User: What surface does this nanobody cover on its target, a polymerase beta nucleotidyltransferase domain-containing protein from Caldisericota?

Target: MEEIKKITKILLKKRFITFAILFGSFATHKAKETSDIDLGIFLKKNLTILDLGELVSELETITKRQIDIVTLNKLYEENPSFAYSIITTGKVLFTKDKNALSEYKTKVFLYYFDFKPTLRLINEAFIKRISEGRIGDRNYTG

Starting nanobody: QVQLQESGGGLVQPGGSLRLSCAASGTTSSSIGMGWYRQAPGKERELVASIIFGVFTKYAESVEGRFTISRDNVKNTLYLQMNSLKPEDTAMYYCRDILEDSWGQGTQVTVSS

Structure prediction before any mutation:
Amino acid sequence: MEEIKKITKILLKKRFITFAILFGSFATHKAKETSDIDLGIFLKKNLTILDLGELVSELETITKRQIDIVTLNKLYEENPSFAYSIITTGKVLFTKDKNALSEYKTKVFLYYFDFKPTLRLINEAFIKRISEGRIGDRNYTG
Amino acid sequence: QVQLQESGGGLVQPGGSLRLSCAASGTTSSSIGMGWYRQAPGKERELVASIIFGVFTKYAESVEGRFTISRDNVKNTLYLQMNSLKPEDTAMYYCRDILEDSWGQGTQVTVSS
């Protein structure tokens, strides 16, 4: 995993990266000679496409592998299943802010499970009111 | 720092059952995300089951319906009930606090006739 150590050093120097997570085959010890390196990065500020391409090119030059970078900041909104997989199976390379990382993981959990818990709570409360014959009663709950 | 210690592994015949325990110490474990992972020799480490907010569970497809993750908040202990065990369940099993990224030392489960 010499490539991963080199990547970590480079990413750590970038002021705009708060934390980085290795995922995919390298994180699960399935990497082969031709495997891509999959990285998630959490940014302090948005990067332009050119800035991101420069980072990818720098990492590919040093590692001699294809580098896939995913921006983590809004991933739990866009693809909660993917975000969940990254934090549960990935390896944190570094964090400059432990609270930011912990808050991120918490948001991933909230978004991944939010639909089911919300639906369950609504359904249970509604069914309970029907079974107790209180539909449209006195306006107080509890 | 959370410290995690697994127990309950051992040798069992196919079709048998085991219950793994993971005791948390060193701090009050209030982690909202805990998981069981396993790694067989020469294979990748994989997530077996997770429990989020103490109530929301998710299982690997290979163990769904056979394994049950649970947490005893009073004892601060994570459990994995493993039923209908198969030879392919043979692995070192680890518990993890996902938010703190803390791992236990592992407990061996061997399913063999």
């Amino acid at each position: 995993m010499e490539e991963i150590k080199k990547i970590t050093k480079i990413l750590l120097k970038k002021r705009f990266i708060t934390f980085a997570i290795l995922f995919g085959s390298f994180a699960t010890h399935k990497a082969k000679e031709t495997s891509d390196i999959d990285l998630g990065i959490f940014l302090k500020k948005n990067l332009t496409i050119l800035d991101l391409g420069e980072l990818v090119s720098e990492l590919e030059t040093i590692t001699k592998r294809q580098i896939d970078i995913v921006t983590l900041n809004k991933l739990y909104e866009e693809n909660p299943s993917f975000a969940y997989s990254i934090i549960t199976t990935g390896k944190v390379l570094f964090t400059k802010d432990k609270n930011a990382l912990s808050e991120y993981k918490t948001k991933v959990f909230l978004y991944y499970f939010d639909f089911k818990p919300t639906l369950r709570l609504i359904n249970e409360a509604f069914i309970k009111r029907i079974s107790e014959g209180r539909i449209g009663d006195r306006n107080y709950t509890g | 720092q959370v410290q995690l210690q697994e127990s309950g592994g051992g040798l069992v015949q196919p079709g048998g059952s085991l219950r793994l325990s993971c005791a948390a110490s060193g701090t009050t474990s209030s982690s909202i995300g805990m998981g069981w992972y396993r790694q067989a020799p020469g294979k990748e480490r994989e997530l077996v089951a997770s429990i989020i907010f103490g109530v929301f569970t998710k299982y690997a497809e290979s163990v769904e319906g056979r394994f049950t993750i649970s947490r005893d908040n009073v004892k601060n202990t994570l459990y994995l009930q493993m039923n209908s065990l198969k030879p392919e369940d043979t692995a070192m099993y680890y518990c993890r606090d996902i938010l703190e990224d803390s791992w236990g030392q592992g407990t061996q489960v061997t399913v063999s006739s």

Expert: It covers a mostly helical patch. The binder's CDR loops meet the target's K105, F109, L110, Y112 and F113, while its framework reaches the target's T88 and T28. Numbering is sequential along each chain, with no antibody scheme. Every structure and binding outcome here is computed rather than measured.

User: With the starting nanobody as the reference, does I32D+F53Y+F56E damage the interface?

Expert: Yes, predicted binding suffers badly. In the reference, these CDR1 and CDR2 side chains rest on the target's F109, L110 and F113, but the variant has no reliable placement. Acids plausibly suit that oily surface poorly, though no single change can be blamed.

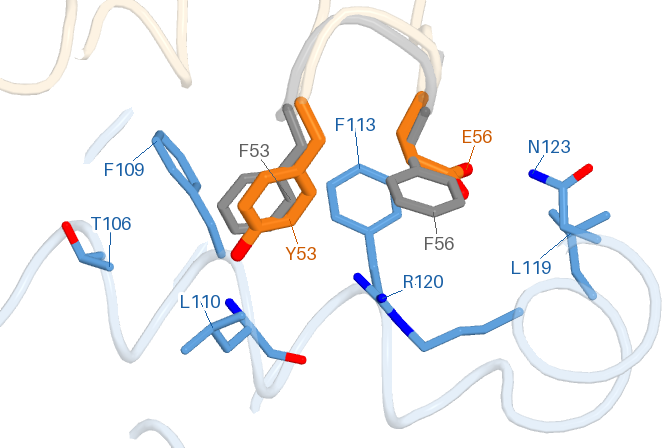
F53Y and F56E near the target's F109, L110 and F113, with old side chains gray, new ones orange and target residues blue. Each close-up shows one of several predicted models, with close polar atoms joined by dashes; a bond that most other predictions lack is treated as absent in the text.

User: Does S50I bind more tightly than the reference?

Expert: No, predicted binding is essentially unchanged. This CDR2 position trades a hydrogen bond to the target's Y84 for glancing contact with Y84, T88 and F109, and the binder's K58 gains packing on target F113. The hydrogen bond appears replaceable.

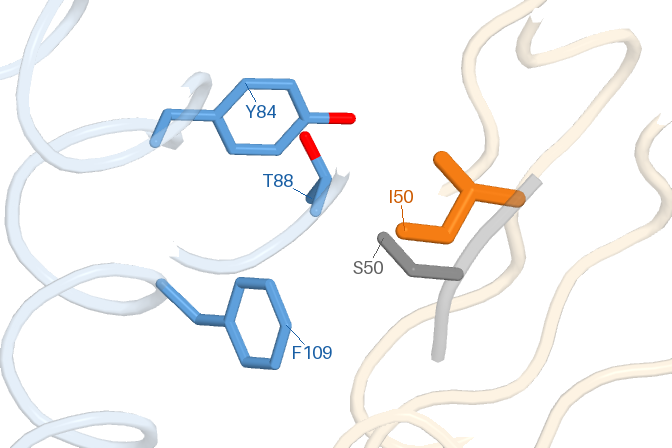
S50I beside the target's Y84, T88 and F109.

User: Which way does I52S shift affinity?

Expert: Downward, by prediction. The CDR2 isoleucine lies against the target's F109 and F113, and with serine the binding position becomes uncertain. A small polar side chain probably covers those rings too poorly.

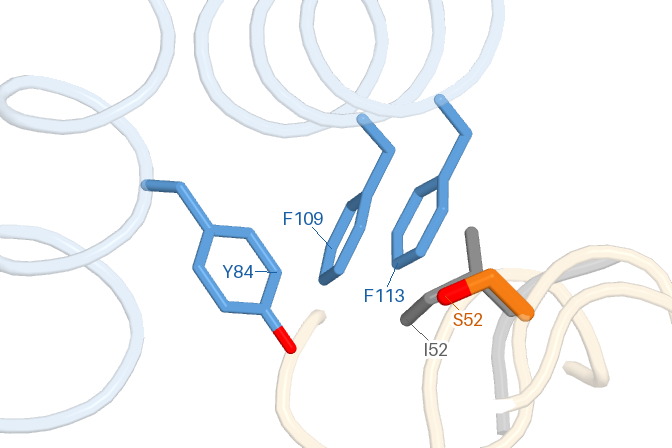
I52S with the target's Y84, F109 and F113.

User: Weaker or stronger with F53Y+I98T+L99F?

Expert: Much weaker, as modelled, with no dependable arrangement of the complex. All three original residues touch the target's F109, and in CDR3 both I98 and L99 also engage target K105. Disturbing that cluster may be costly, but the individual effects are inseparable.

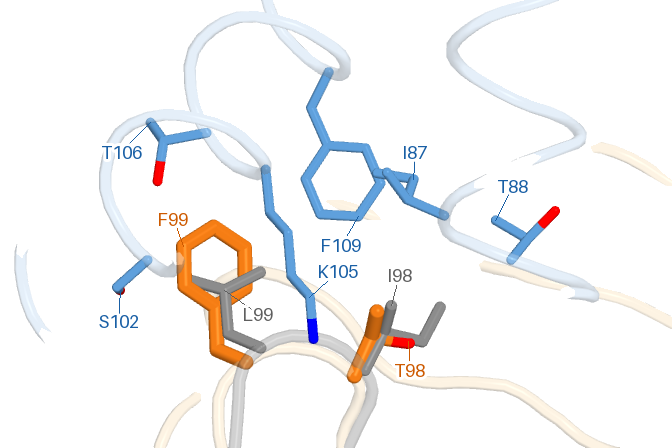
L99F and I98T near the target's T88, K105 and F109.

User: Does L99E harm the interface?

Expert: Yes, binding likely suffers. Leucine packs against the target's K105 and F109, whereas the glutamate variant cannot be placed with confidence. An acid might seem a natural partner for lysine, but this position probably needs nonpolar contact with the lysine's carbon chain and the nearby ring.

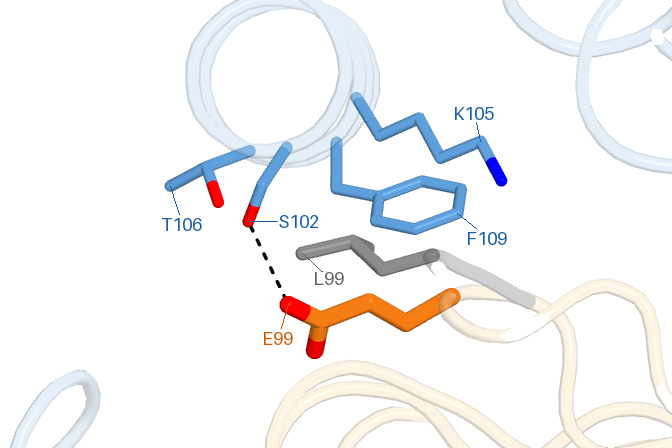
L99E beside the target's S102, K105 and F109.

User: Does L99I give tighter binding?

Expert: Yes, it is predicted to bind more tightly, and it becomes the reference. The binder shifts, and isoleucine keeps the packing on the target's K105 and F109 while adding contact with S102 and a backbone hydrogen bond to K105. Branching closer to the backbone may fit this stretch of helix better.

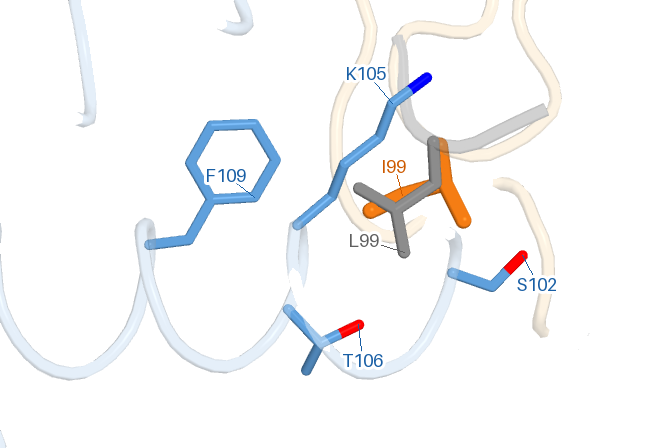
L99I with the target's S102, K105 and F109.

User: Where does affinity go with S50Y+F53D+I99F?

Expert: Sharply downward, in the prediction. The reference has S50 bonded to target Y84, F53 on target F109, L110 and F115, and I99 against the helix bearing K105. The variant finds no convincing pose. Crowding by the new rings or an acid on a hydrophobic patch could each contribute.

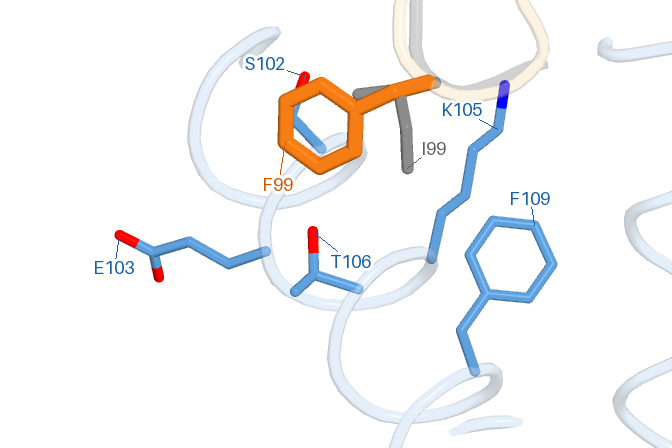
I99F near the target's S102, K105 and F109.

User: Is F53I weaker or stronger?

Expert: Weaker, as computed. Phenylalanine spans the target's F109, L110 and F115, while isoleucine holds no lasting contact and the binder moves. Hydrophobicity alone seems insufficient here, and the ring's reach probably matters.

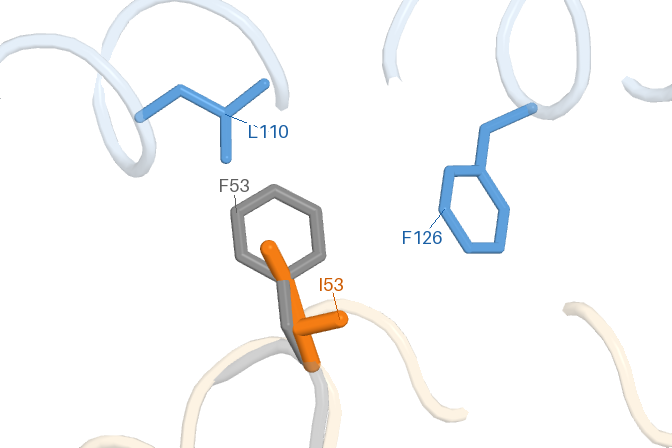
F53I with the target's L110 and F126.

User: Would G54R damage the interface?

Expert: No, binding likely holds at about the same level, so the reference stays. Neither glycine nor arginine at this CDR2 position touches the target consistently, which may explain the tolerance.

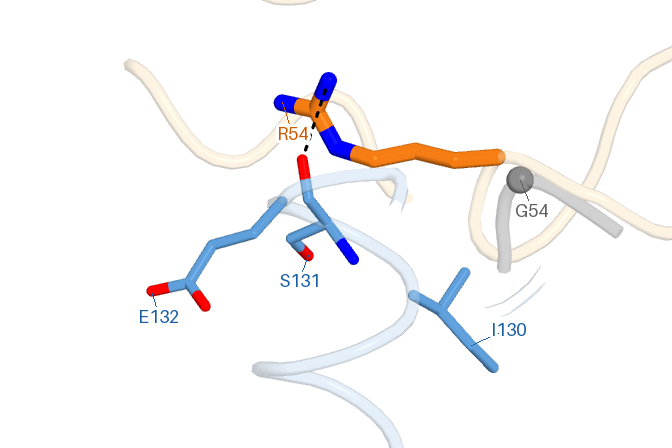
G54R near the target's I130, S131 and E132.

User: Does G33L+S50A+I99D bind more tightly?

Expert: No, predicted binding is far weaker, and the geometry of the complex is unclear. In the reference, G33 in CDR1 grazes target F109, S50 bonds to target Y84, and I99 packs on target S102, K105 and F109. An acid at 99 echoes L99E, but added bulk at 33 or the missing hydroxyl at 50 may also matter.

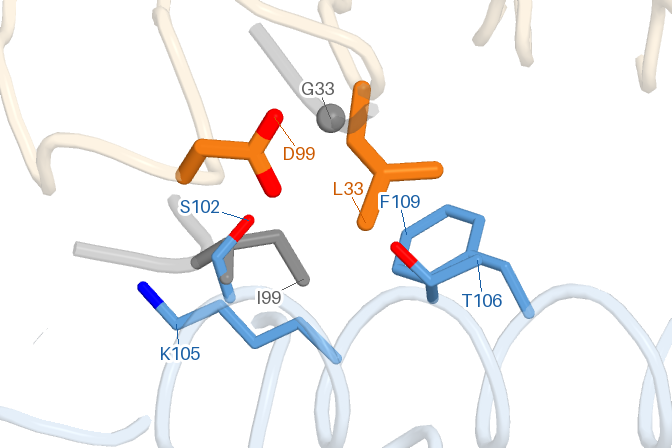
I99D and G33L around the target's K105, T106 and F109.

User: In which direction does S50I+I52V+F56Y move affinity?

Expert: Upward; affinity likely rises, and this becomes the reference. I50 packs on the target's F109 in place of serine's bond to Y84. V52 still meets target F109 and F113, and Y56 keeps the contacts with F113 and F115. The binder's K58 loses its hydrogen bond to target Y112. The three side chains may fit the aromatic patch better together, but none earns the credit alone, and S50I by itself is neutral on the starting design.

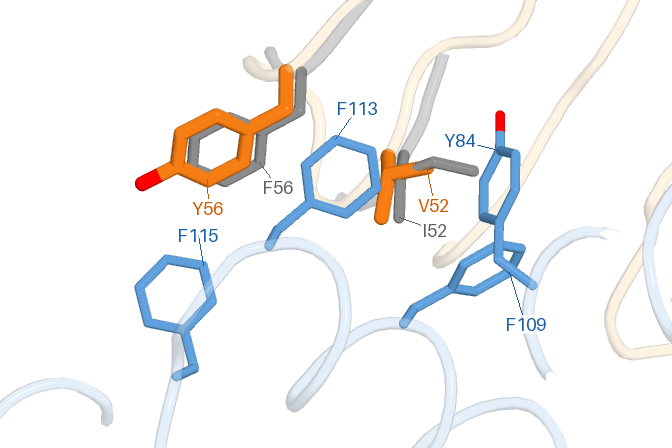
F56Y and I52V with the target's F109, F113 and F115.

User: Weaker or stronger with I50R?

Expert: Far weaker, by prediction. Isoleucine sits on the target's F109, and with arginine no trustworthy pose emerges. Since serine and isoleucine are both accommodated, arginine's length or charge is the likely problem.

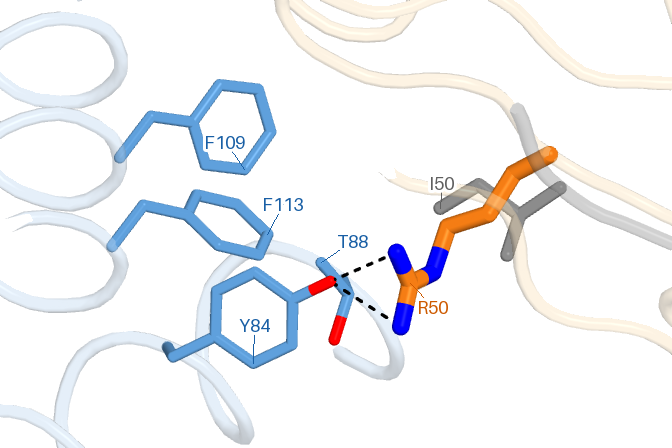
I50R among the target's Y84, T88, F109 and F113.

User: Does D101E hurt the interface?

Expert: Yes, modelled binding suffers severely, leaving the binder's placement in doubt. This CDR3 aspartate only brushes the target's V92 and K105, and glutamate has the same charge, so the contacts do not explain such a large loss.

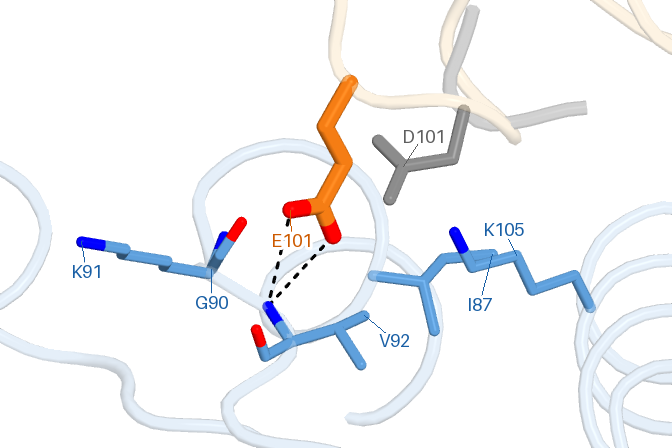
D101E near the target's G90, V92 and K105.

User: Is binding tighter with V55R?

Expert: Yes, it is predicted to be tighter, and the variant becomes the reference. Neither valine nor arginine at this CDR2 position makes a persistent target contact, so the contacts leave the gain unexplained.

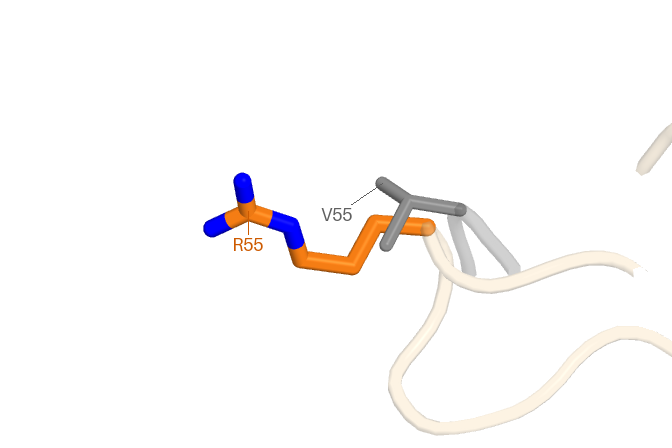
V55R, with no target residue close enough to be drawn.

User: How does I32V+V52I+E100T shift affinity?

Expert: Downward; affinity likely drops. The binder repositions, and residue 32 leaves the target's T106 for I130. Residue 52 stays on target F109 and F113, residue 100 in CDR3 loses its faint touch on target K98, and the binder's I50 gains target Y84. The new contacts apparently fail to compensate, though the responsible change is unknown.

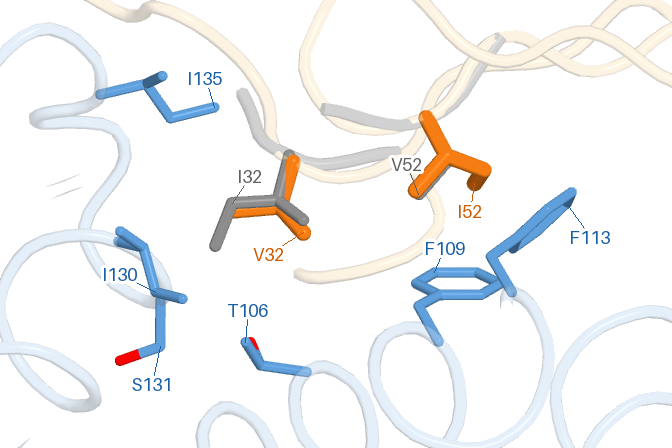
I32V and V52I with the target's T106, F109, F113 and I130.

User: Is the binder weaker or stronger with T28S?

Expert: Neither, as predicted, and the reference stays. The binder's residue 28, in CDR1, has no regular contact with the target as threonine or serine, so losing a methyl group probably matters little.

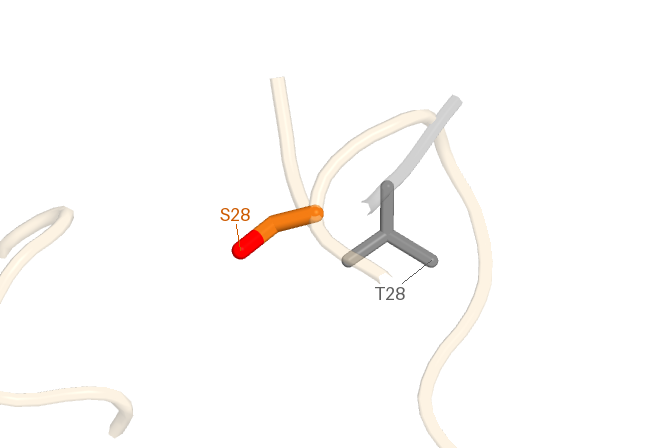
The binder's T28S, with no target residue near enough to be shown.

User: Does I99L damage the interface?

Expert: Yes, binding likely suffers. The pose shifts, and leucine retains the target's K105 and F109 but loses S102. This mirrors L99I and supports a preference for isoleucine's shape, since the two side chains are the same size.

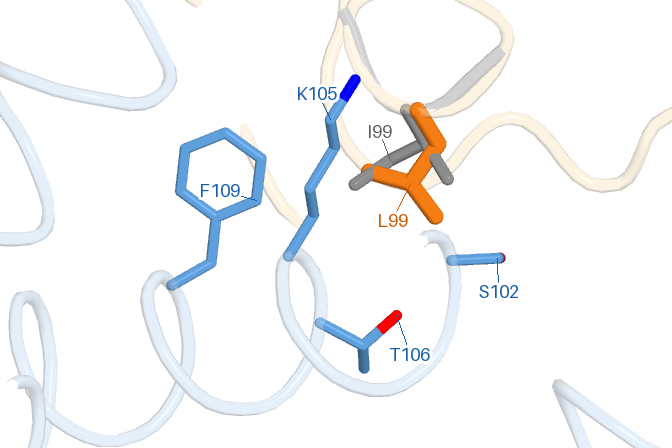
I99L beside the target's S102, K105 and F109.

User: Which design comes out best overall?

Expert: The one carrying S50I+I52V+V55R+F56Y+L99I. It is predicted to bind far better than the starting nanobody, with a confidently modelled interface.

Its sequence is: QVQLQESGGGLVQPGGSLRLSCAASGTTSSSIGMGWYRQAPGKERELVAIIVFGRYTKYAESVEGRFTISRDNVKNTLYLQMNSLKPEDTAMYYCRDIIEDSWGQGTQVTVSS

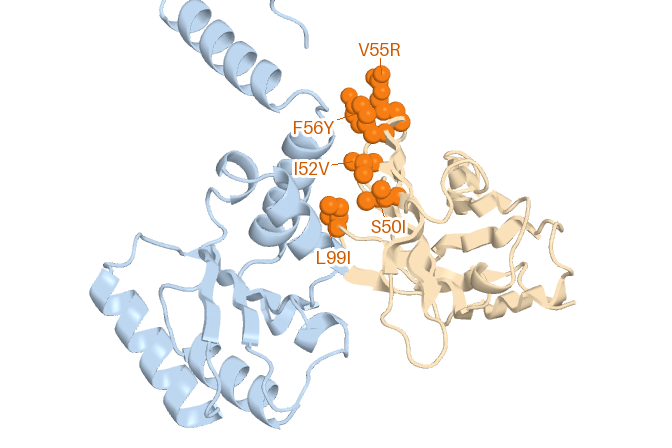
The whole final complex, with the target pale blue, the binder pale orange and side chains that differ from the start as orange spheres.

User: What does this target want from a binder?

Expert: The predictions favor nonpolar cover for the target's F109 and its neighbors, supplied by the binder's I50, V52, F53, I98 and I99. The clearest preferences are isoleucine over leucine at 99 and phenylalanine over isoleucine at 53. Position 52 suits a branched hydrophobic residue, 50 accepts serine or isoleucine, and an aromatic ring at 56 covers target F113 and F115.

Around that core, the binder's I32 meets target T106, K58 lies on Y84, Y112 and F113, and the I98 backbone bonds to K105. The binder's Y37 and R96 bond to the backbone of target T88, and E44 bonds to target T28. Most of these are not varied alone, so their importance is uncertain. The predictions also favor arginine at 55 and aspartate at 101, for reasons the contacts do not reveal, while binder positions 28 and 54 tolerate the changes tried.

They disfavor arginine at 50, serine at 52, and glutamate at 99 or 101. More broadly, every variant that puts a charge on a position packing against the target's aromatic patch is predicted to bind more weakly.